# Fitting a nanobody to an acidic, partly nonpolar site on a metallophosphoesterase

A surface that mixes carboxylates, nonpolar side chains and exposed backbone poses a chemical problem. Burying its nonpolar parts can favor binding, but any polar group stripped of water needs a new partner. The site considered here, on a metallophosphoesterase family protein from Brevibacterium, presented this mixture across its loops, a strand and a helix.

The target sequence: MSTRFFTSDLHLGHDFVARTRGFDSADEHDAAILDAWASTVGARDQVWVLGDLTMSDHRRAIEQIAKLPGTKHLIAGNHDACHPMHRRAHTRQREYFAAFESVQTMATMKIADQKVLLSHFPYTGDHAGTNDRYPHVRLRDEGYPLLCGHVHDEWAIQEAQFNVGVDVAEAFAPFAEPAIAAWLKERT

The starting binder, a 124-residue nanobody: QVQLVESGGGLVQAGDSLRVSCAGSGFTFDVYRMGWFRQAPGKEREFVASISTTGRPTYADSVRGRFTISRDNAESMMYLQMNSLKPEDTAVYYCAATLVGGPFEVDPKRYSYWGQGTQVTVSS

Predicted structure:
Amino acid sequence: MSTRFFTSDLHLGHDFVARTRGFDSADEHDAAILDAWASTVGARDQVWVLGDLTMSDHRRAIEQIAKLPGTKHLIAGNHDACHPMHRRAHTRQREYFAAFESVQTMATMKIADQKVLLSHFPYTGDHAGTNDRYPHVRLRDEGYPLLCGHVHDEWAIQEAQFNVGVDVAEAFAPFAEPAIAAWLKERT
Amino acid sequence: QVQLVESGGGLVQAGDSLRVSCAGSGFTFDVYRMGWFRQAPGKEREFVASISTTGRPTYADSVRGRFTISRDNAESMMYLQMNSLKPEDTAVYYCAATLVGGPFEVDPKRYSYWGQGTQVTVSS
């Protein structure tokens, strides 16, 4: 029986982010992130990555993820070269298929018999300050539960929004669908 | 209805041991990180210990080596064994639960469910 997992904001290869997460180097950080995934996800499982794989070396990040277990689906974020907010995104999607079975900007799925939306961006909220950046790529809040990233450690759960980023995950590991299902049941 | 119910508090002398328990009901206990917080009169609620879904503990510096947190997922119970108690351990002890981890395990704002508290008093 396969399980769906959710994660976001890996930021592989990023020295500053690595230090804010308590690592001495990007190499130690990346090893911990990749190990958390590999020790949690089985070969038959799915992993939905809600964006921001890296800020710089996209090829290296894709190669690292390709070696990890599970069938992978990307929901692109603002730092992913394939996100349509970037002028050249239409030329940057094919390279992601080396690791991912799909590349999208949002998705819909059913969890605990509820329609749930997936997006890198929350309906409201931002990490980088008081103003919500990128309003043109955010989904309109019509009442559906949303799995998202982008806000890093600013919040974990806010109303109908569940941040699946590694900054709010136990030991940086992907969130399993049962944890999302528990949250959805508590809301109703 | 989600409920967390603490028990086992009481009055003890410095140097004694005490075990407090937390019973969870109305939710899927084993997918939650569980924690103990305490609050002395006139002070802010402070982190004591937490335990991951798989049993990995984290402790505040002030209690490390004296307190032991544990959980029994089959019975939906969490425990705090408090040894070598000091008067400064006097507080109301609260059980709490959260779906999230990371640096937030020490932040009471990140816990979704709370118990009513159990009083622990350590006399000199």

Structures and outcomes alike came from computation, with nothing measured by experiment. Residues are numbered sequentially along each chain, without an antibody numbering scheme.

In the starting model, the binder's CDR3 lay along the target's loops, while its CDR1 reached the target's Glu170 and Glu186. Each design was built on, and compared with, the best so far, called the current lead.

## Tyr32Lys + Gly102Tyr

This design underperformed the starting nanobody by a wide margin in silico. Tyr32 in CDR1 had hydrogen-bonded to the target's Glu186, and Gly102 in CDR3 had paired backbone to backbone with the target's Ala169. The variant had no reliable binding pose, so neither substitution could be singled out.

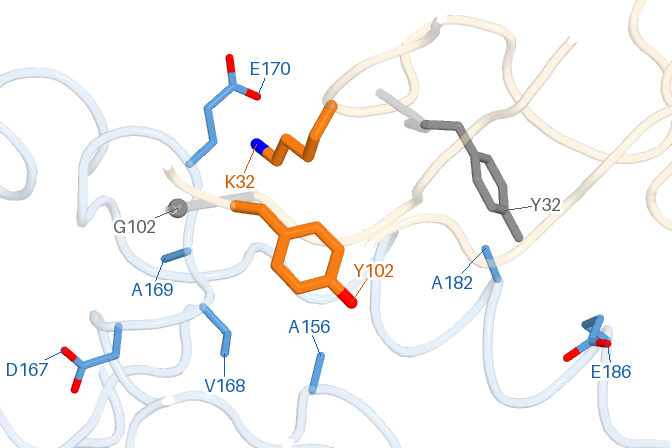
Tyr32Lys and Gly102Tyr near the target's Ala169 and Glu186, with old side chains gray, new ones orange and target residues blue. Here and below, any dashes link polar atoms that lie close in one sampled model; a bond that most other predictions lack is treated as absent in the text.

## Tyr32Met + Thr53Ile

In silico, this pair also underperformed heavily. Methionine lacks the hydroxyl that Tyr32 offered the target's Glu186, and isoleucine put a nonpolar group where Thr53 in CDR2 had grazed the target's Glu170. Both changes plausibly suited carboxylates poorly, but no dependable pose emerged to show it.

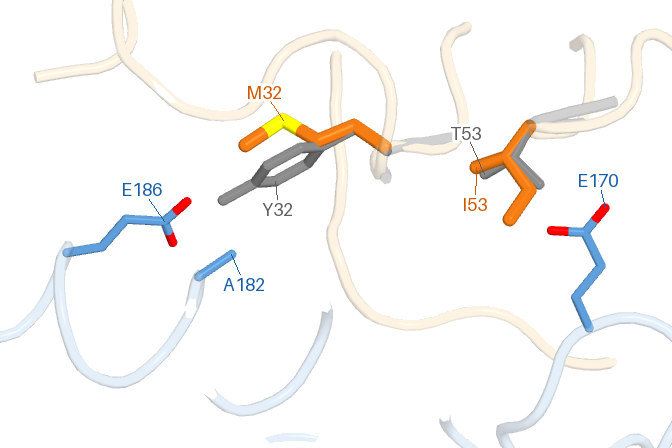
Tyr32Met and Thr53Ile, laid onto the earlier design's pose, with the target's Glu170, Ala182 and Glu186.

## Pro103Arg

Pro103Arg outperformed the starting nanobody in silico and became the current lead. The CDR3 proline had only brushed the target's Asp167, whereas arginine formed a salt bridge with the target's Asp153. A long, positive side chain is a natural partner for this acidic loop, which probably explains the gain.

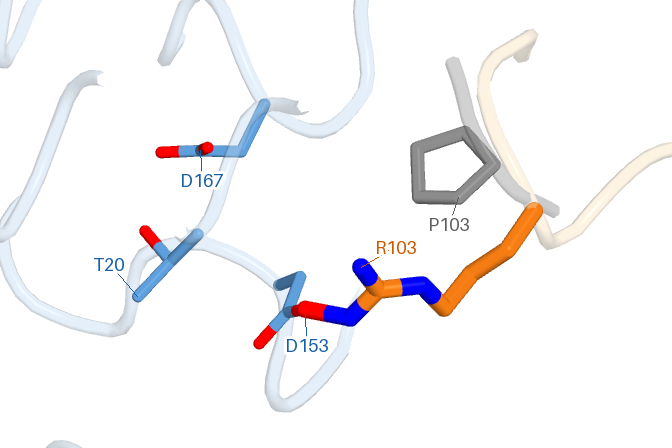
Pro103Arg with the target's Thr20, Asp153 and Asp167.

## Leu99Ile + Val100Phe

These CDR3 substitutions underperformed the current lead in silico. Val100 had rested against the target's Ala156, and phenylalanine also reached Ile157, Phe162, Val168 and Phe175. At binder position 99, isoleucine kept the target's Ala179 and gained Phe162 but lost leucine's contacts with Ala182 and Trp183. Broader nonpolar contact did not add up to a better predicted fit.

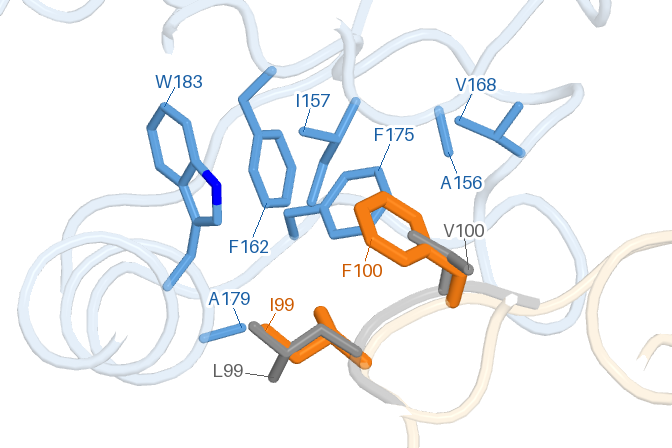
Leu99Ile and Val100Phe among the target's Ala156, Ile157, Phe162, Ala179 and Trp183.

## Leu99Ile + Gly101Tyr

The design underperformed severely in silico. Leu99 had sat against the target's helix, and neighboring Gly101 had made a backbone hydrogen bond with the target's Val168. Tyrosine may have been too bulky for so close an approach, although the placement was uncertain and the isoleucine could have contributed.

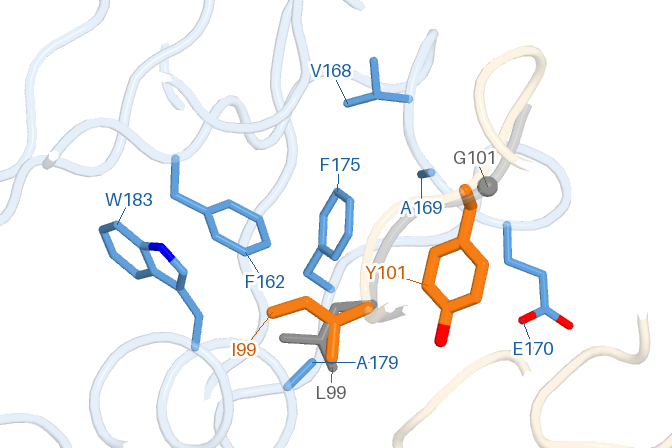
Leu99Ile and Gly101Tyr near the target's Val168, Ala179 and Trp183.

## Arg56Val + Leu99Tyr

Together, these substitutions underperformed the current lead by far in silico, leaving no credible pose. Arg56 in CDR2 had only skimmed the target's Ala171, while Leu99 had nestled against Ala179, Ala182 and Trp183. A larger, partly polar ring might fit that patch badly, but it was not tested alone.

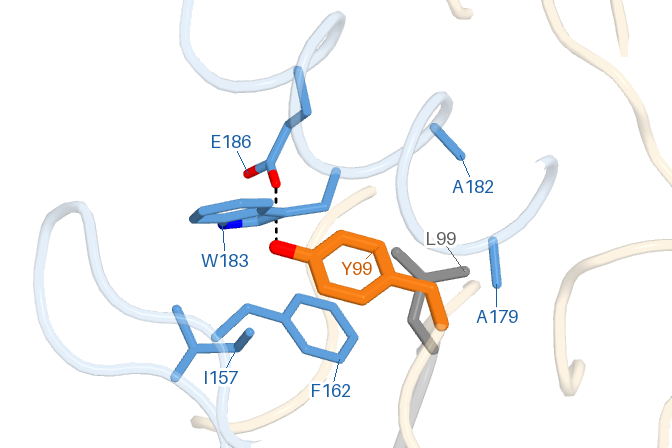
Leu99Tyr beside the target's Phe162, Ala179, Ala182 and Trp183.

## Arg56Ser + Gly101Ala

This combination outperformed the current lead in silico and replaced it. Ser56 made no lasting target contact, and Ala101 only lightly touched the target's Val168, whose backbone now hydrogen-bonded to the binder's Gly102 instead. The binder's Val100 gained contact with the target's Phe162, and its Arg103 with the target's Arg21. CDR3 seemed to have settled differently, though either substitution could have been responsible.

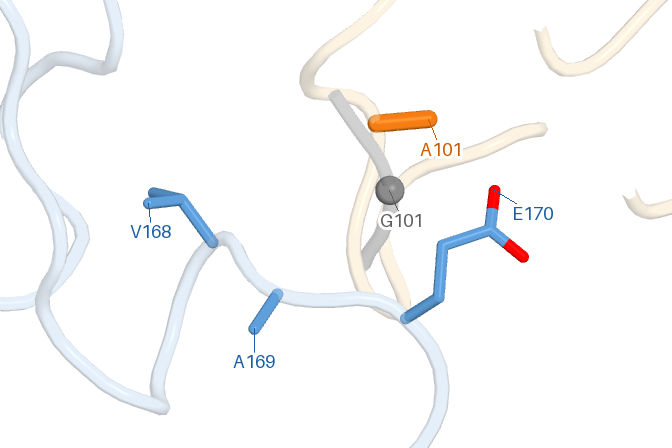
Gly101Ala with the target's Val168, Ala169 and Glu170.

## Tyr32Thr + Arg33Lys

A large drop followed, with this CDR1 pair underperforming in silico. Tyr32 had hydrogen-bonded to the target's Glu186, and Arg33 had formed a salt bridge with its Glu170. The replacements kept a hydroxyl and a positive charge, respectively, but with shorter reach, and the nanobody could not be placed reliably.

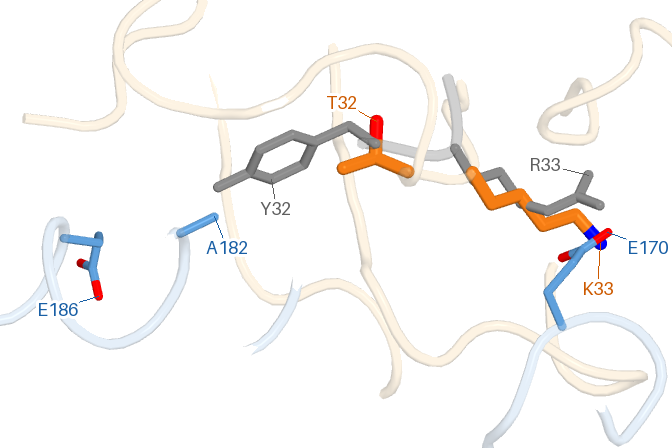
Tyr32Thr and Arg33Lys with the target's Glu170, Ala182 and Glu186.

## Val100Trp + Phe104Asn

This CDR3 design greatly underperformed in silico. Val100 had fitted among the target's Ala156, Ile157, Phe162 and Phe175, and Phe104 had lain against its Asp153. Crowding by tryptophan and the loss of phenylalanine's ring were both possible causes, with no trustworthy pose to distinguish them.

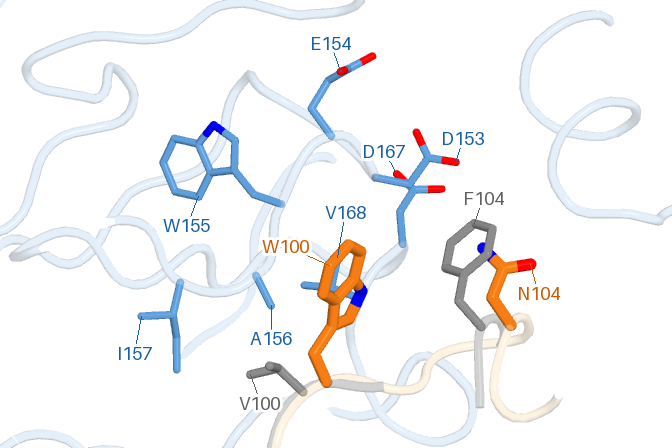
Val100Trp and Phe104Asn near the target's Asp153, Ala156 and Ile157.

## Arg33Lys

Alone, Arg33Lys performed on a par with the current lead in silico and was not kept. Lysine held no steady contact in place of arginine's salt bridge to the target's Glu170, and the binder's Arg103 lost its bridge to the target's Asp153. These losses do not explain the unchanged result. That result did suggest that Tyr32Thr, alone or in combination, drove the earlier pair's decline.

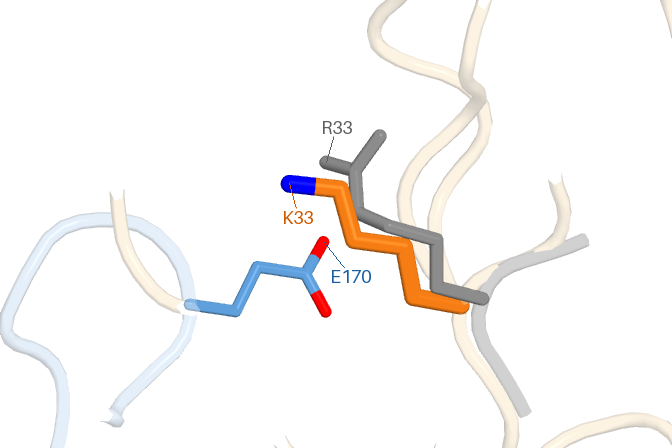
Arg33Lys beside the target's Glu170.

## Gly102Asp + Tyr113Phe

In silico, these CDR3 changes underperformed the current lead. Gly102 had bonded to the backbone of the target's Val168, whereas aspartate put a negative charge near its Glu170. Phe113 still leaned on the target's Glu186 but lacked tyrosine's hydrogen bond. The binder's Arg103 picked up the target's Phe172, and Val100 lost the target's Ile157. Repulsion and the missing hydroxyl may both have mattered.

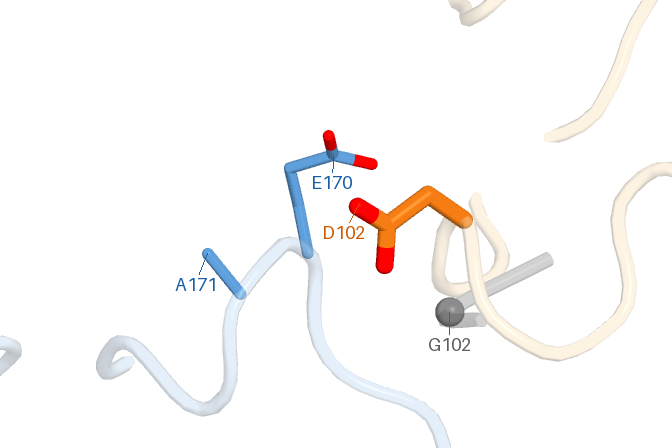
Gly102Asp near the target's Glu170 and Ala171, with the old binder laid onto the new pose.

## Tyr32Trp

This single CDR1 substitution underperformed drastically in silico. Tyrosine's hydrogen bond to the target's Glu186 gave way to a complex with no settled pose. Tryptophan is also aromatic and can donate a hydrogen bond, so the position probably depended on tyrosine's particular size and hydroxyl placement, consistent with the lysine, methionine and threonine designs.

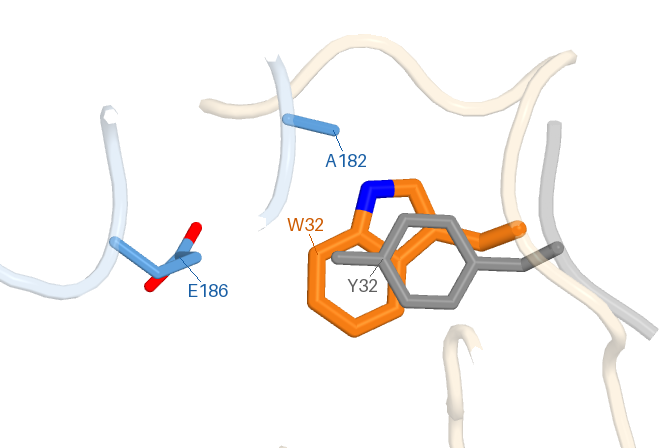
Tyr32Trp with the target's Ala182 and Glu186.

## Phe104Ile + Tyr113Glu

The pair underperformed by a large margin in silico. In CDR3, Phe104 had contacted the target's Asp153, while Tyr113 had both rested on and hydrogen-bonded to its Glu186. Glutamate would be expected to repel that carboxylate, but the pose was unreliable and isoleucine's role remained unknown.

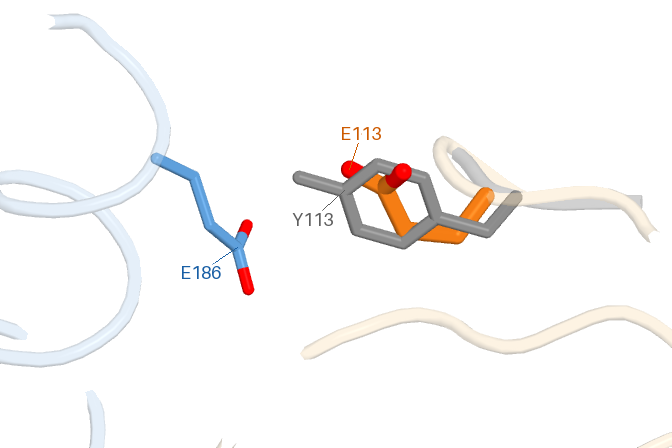
Tyr113Glu beside the target's Glu186.

## Gly102Ser + Tyr113Asp

Here the current lead's variant again underperformed sharply in silico and lacked a convincing pose. Serine added a side chain where Gly102 had met the backbone of the target's Val168, and aspartate replaced Tyr113's hydrogen-bond donor to the target's Glu186 with a like charge. Crowding or repulsion could have been responsible.

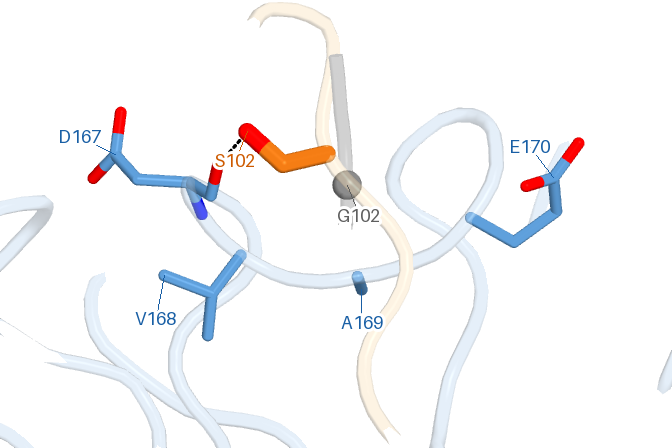
Gly102Ser near the target's Asp167, Val168, Ala169 and Glu170.

## Phe27Ser + Phe104Gly

This design underperformed the current lead in silico. Position 27 in CDR1 made only glancing contact with the target's Glu186 before and after. Gly104 lost phenylalanine's contact with the target's Asp153, although the binder's Ala101 gained a backbone hydrogen bond to the target's Val168. The missing ring at 104 was a plausible cost, but Phe27 may also have supported its own loop.

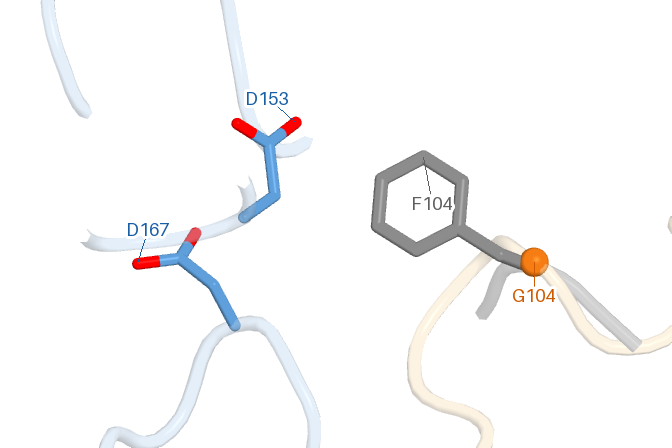
Phe104Gly with the target's Asp153 and Asp167.

## Phe104Tyr + Arg110Ala

These CDR3 substitutions outperformed the current lead by a wide margin in silico and were carried forward. Phe104 had simply lain against the target's Asp153. Tyrosine hydrogen-bonded to the backbone of Asp153, Glu154 and Trp155, and pressed against Asp153, Trp155, Ala156 and Val168. Ala110 gave up arginine's hydrogen bond to the Asp153 backbone, and the binder's Arg103 gained one there while losing another to the target's Thr20.

The binder's Ala101 took back the Val168 backbone bond from Gly102 and leaned on the target's Glu170, while Val100 lost the target's Phe162. A hydroxyl satisfying exposed backbone offers an attractive explanation, but the two substitutions were never separated.

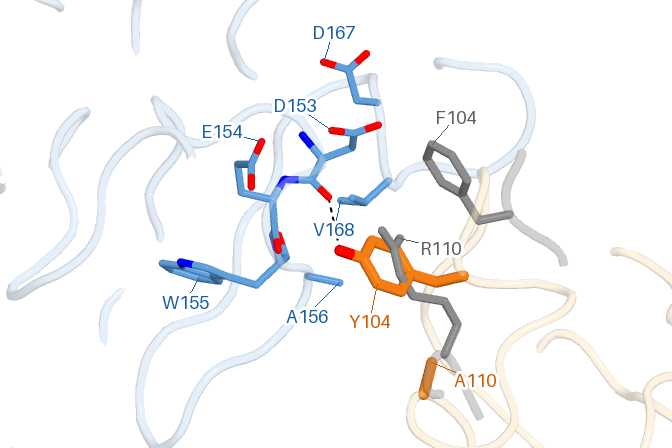
Phe104Tyr and Arg110Ala with the target's Asp153, Glu154, Trp155, Ala156 and Val168.

## Leu99Ser + Tyr104Arg

In silico, this pair underperformed the current lead steeply, with no well-defined pose. Serine removed the nonpolar bulk that Leu99 had set against the target's Phe162, Ala179, Ala182 and Trp183. Arginine, despite a charge suited to the target's Asp153 and Glu154, probably could not reproduce how Tyr104 combined ring contacts with backbone hydrogen bonds. Either loss might have sufficed.

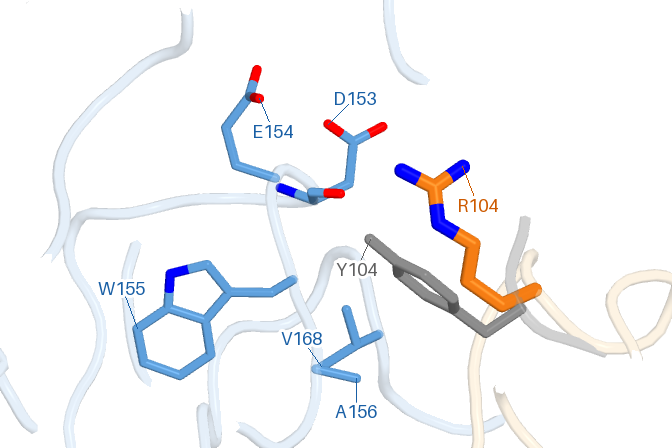
Tyr104Arg, laid onto the earlier design's pose, with the target's Asp153, Glu154, Trp155, Ala156 and Val168.

## Arg103Tyr

Arg103Tyr underperformed markedly in silico. The CDR3 arginine had lain along the target's Asp153 and hydrogen-bonded to its backbone, whereas tyrosine only grazed the target's Asp167, much as proline had. This suggested that the position benefits from a flexible, positive hydrogen-bond donor.

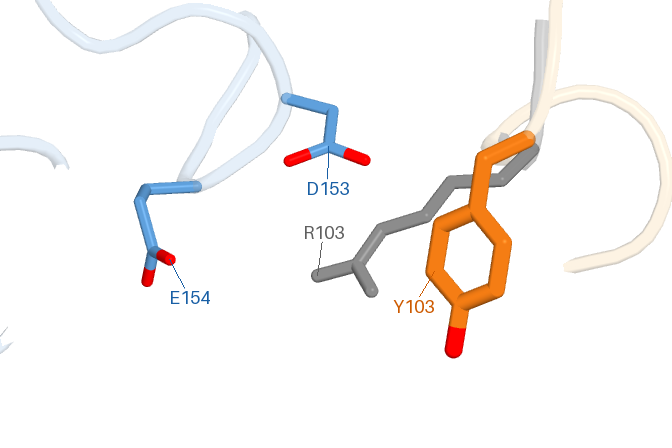
Arg103Tyr near the target's Asp153 and Glu154.

## The final design and what the predictions favor

The best design carried Arg56Ser + Gly101Ala + Pro103Arg + Phe104Tyr + Arg110Ala. It far outperformed the starting nanobody in silico, with a confidently predicted interface.

Its sequence: QVQLVESGGGLVQAGDSLRVSCAGSGFTFDVYRMGWFRQAPGKEREFVASISTTGSPTYADSVRGRFTISRDNAESMMYLQMNSLKPEDTAVYYCAATLVAGRYEVDPKAYSYWGQGTQVTVSS

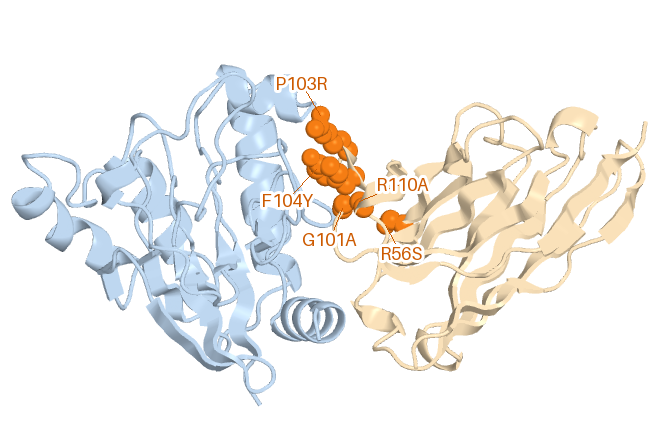
The whole final complex, with the target pale blue, the binder pale orange and side chains that differ from the start as orange spheres.

The predictions favor a binder that engages both the target's Asp153 loop and its helix. At the loop, they favor arginine at binder position 103 and tyrosine at 104, whose ring and hydroxyl suit nonpolar surface bordered by backbone. At the helix, they favor Tyr32 bonding to the target's Glu186, supported by the binder's Ser112 and Tyr113, and Leu99 against the target's Ala179, Ala182 and Trp183.

Between these anchors, the modelled interface prefers compact residues: valine at binder position 100 against the target's Ala156 and Ile157, and alanine and glycine at 101 and 102, beside the target's Val168 backbone. The binder's Arg33 pairs with the target's Glu170, though lysine was tolerated.

The clearest changes to avoid are tryptophan at binder position 32 and tyrosine at 103. Paired substitutions also argue, less directly, against replacing Leu99, putting aromatic bulk at 100 to 102, or placing acidic side chains near the target's Glu170 and Glu186.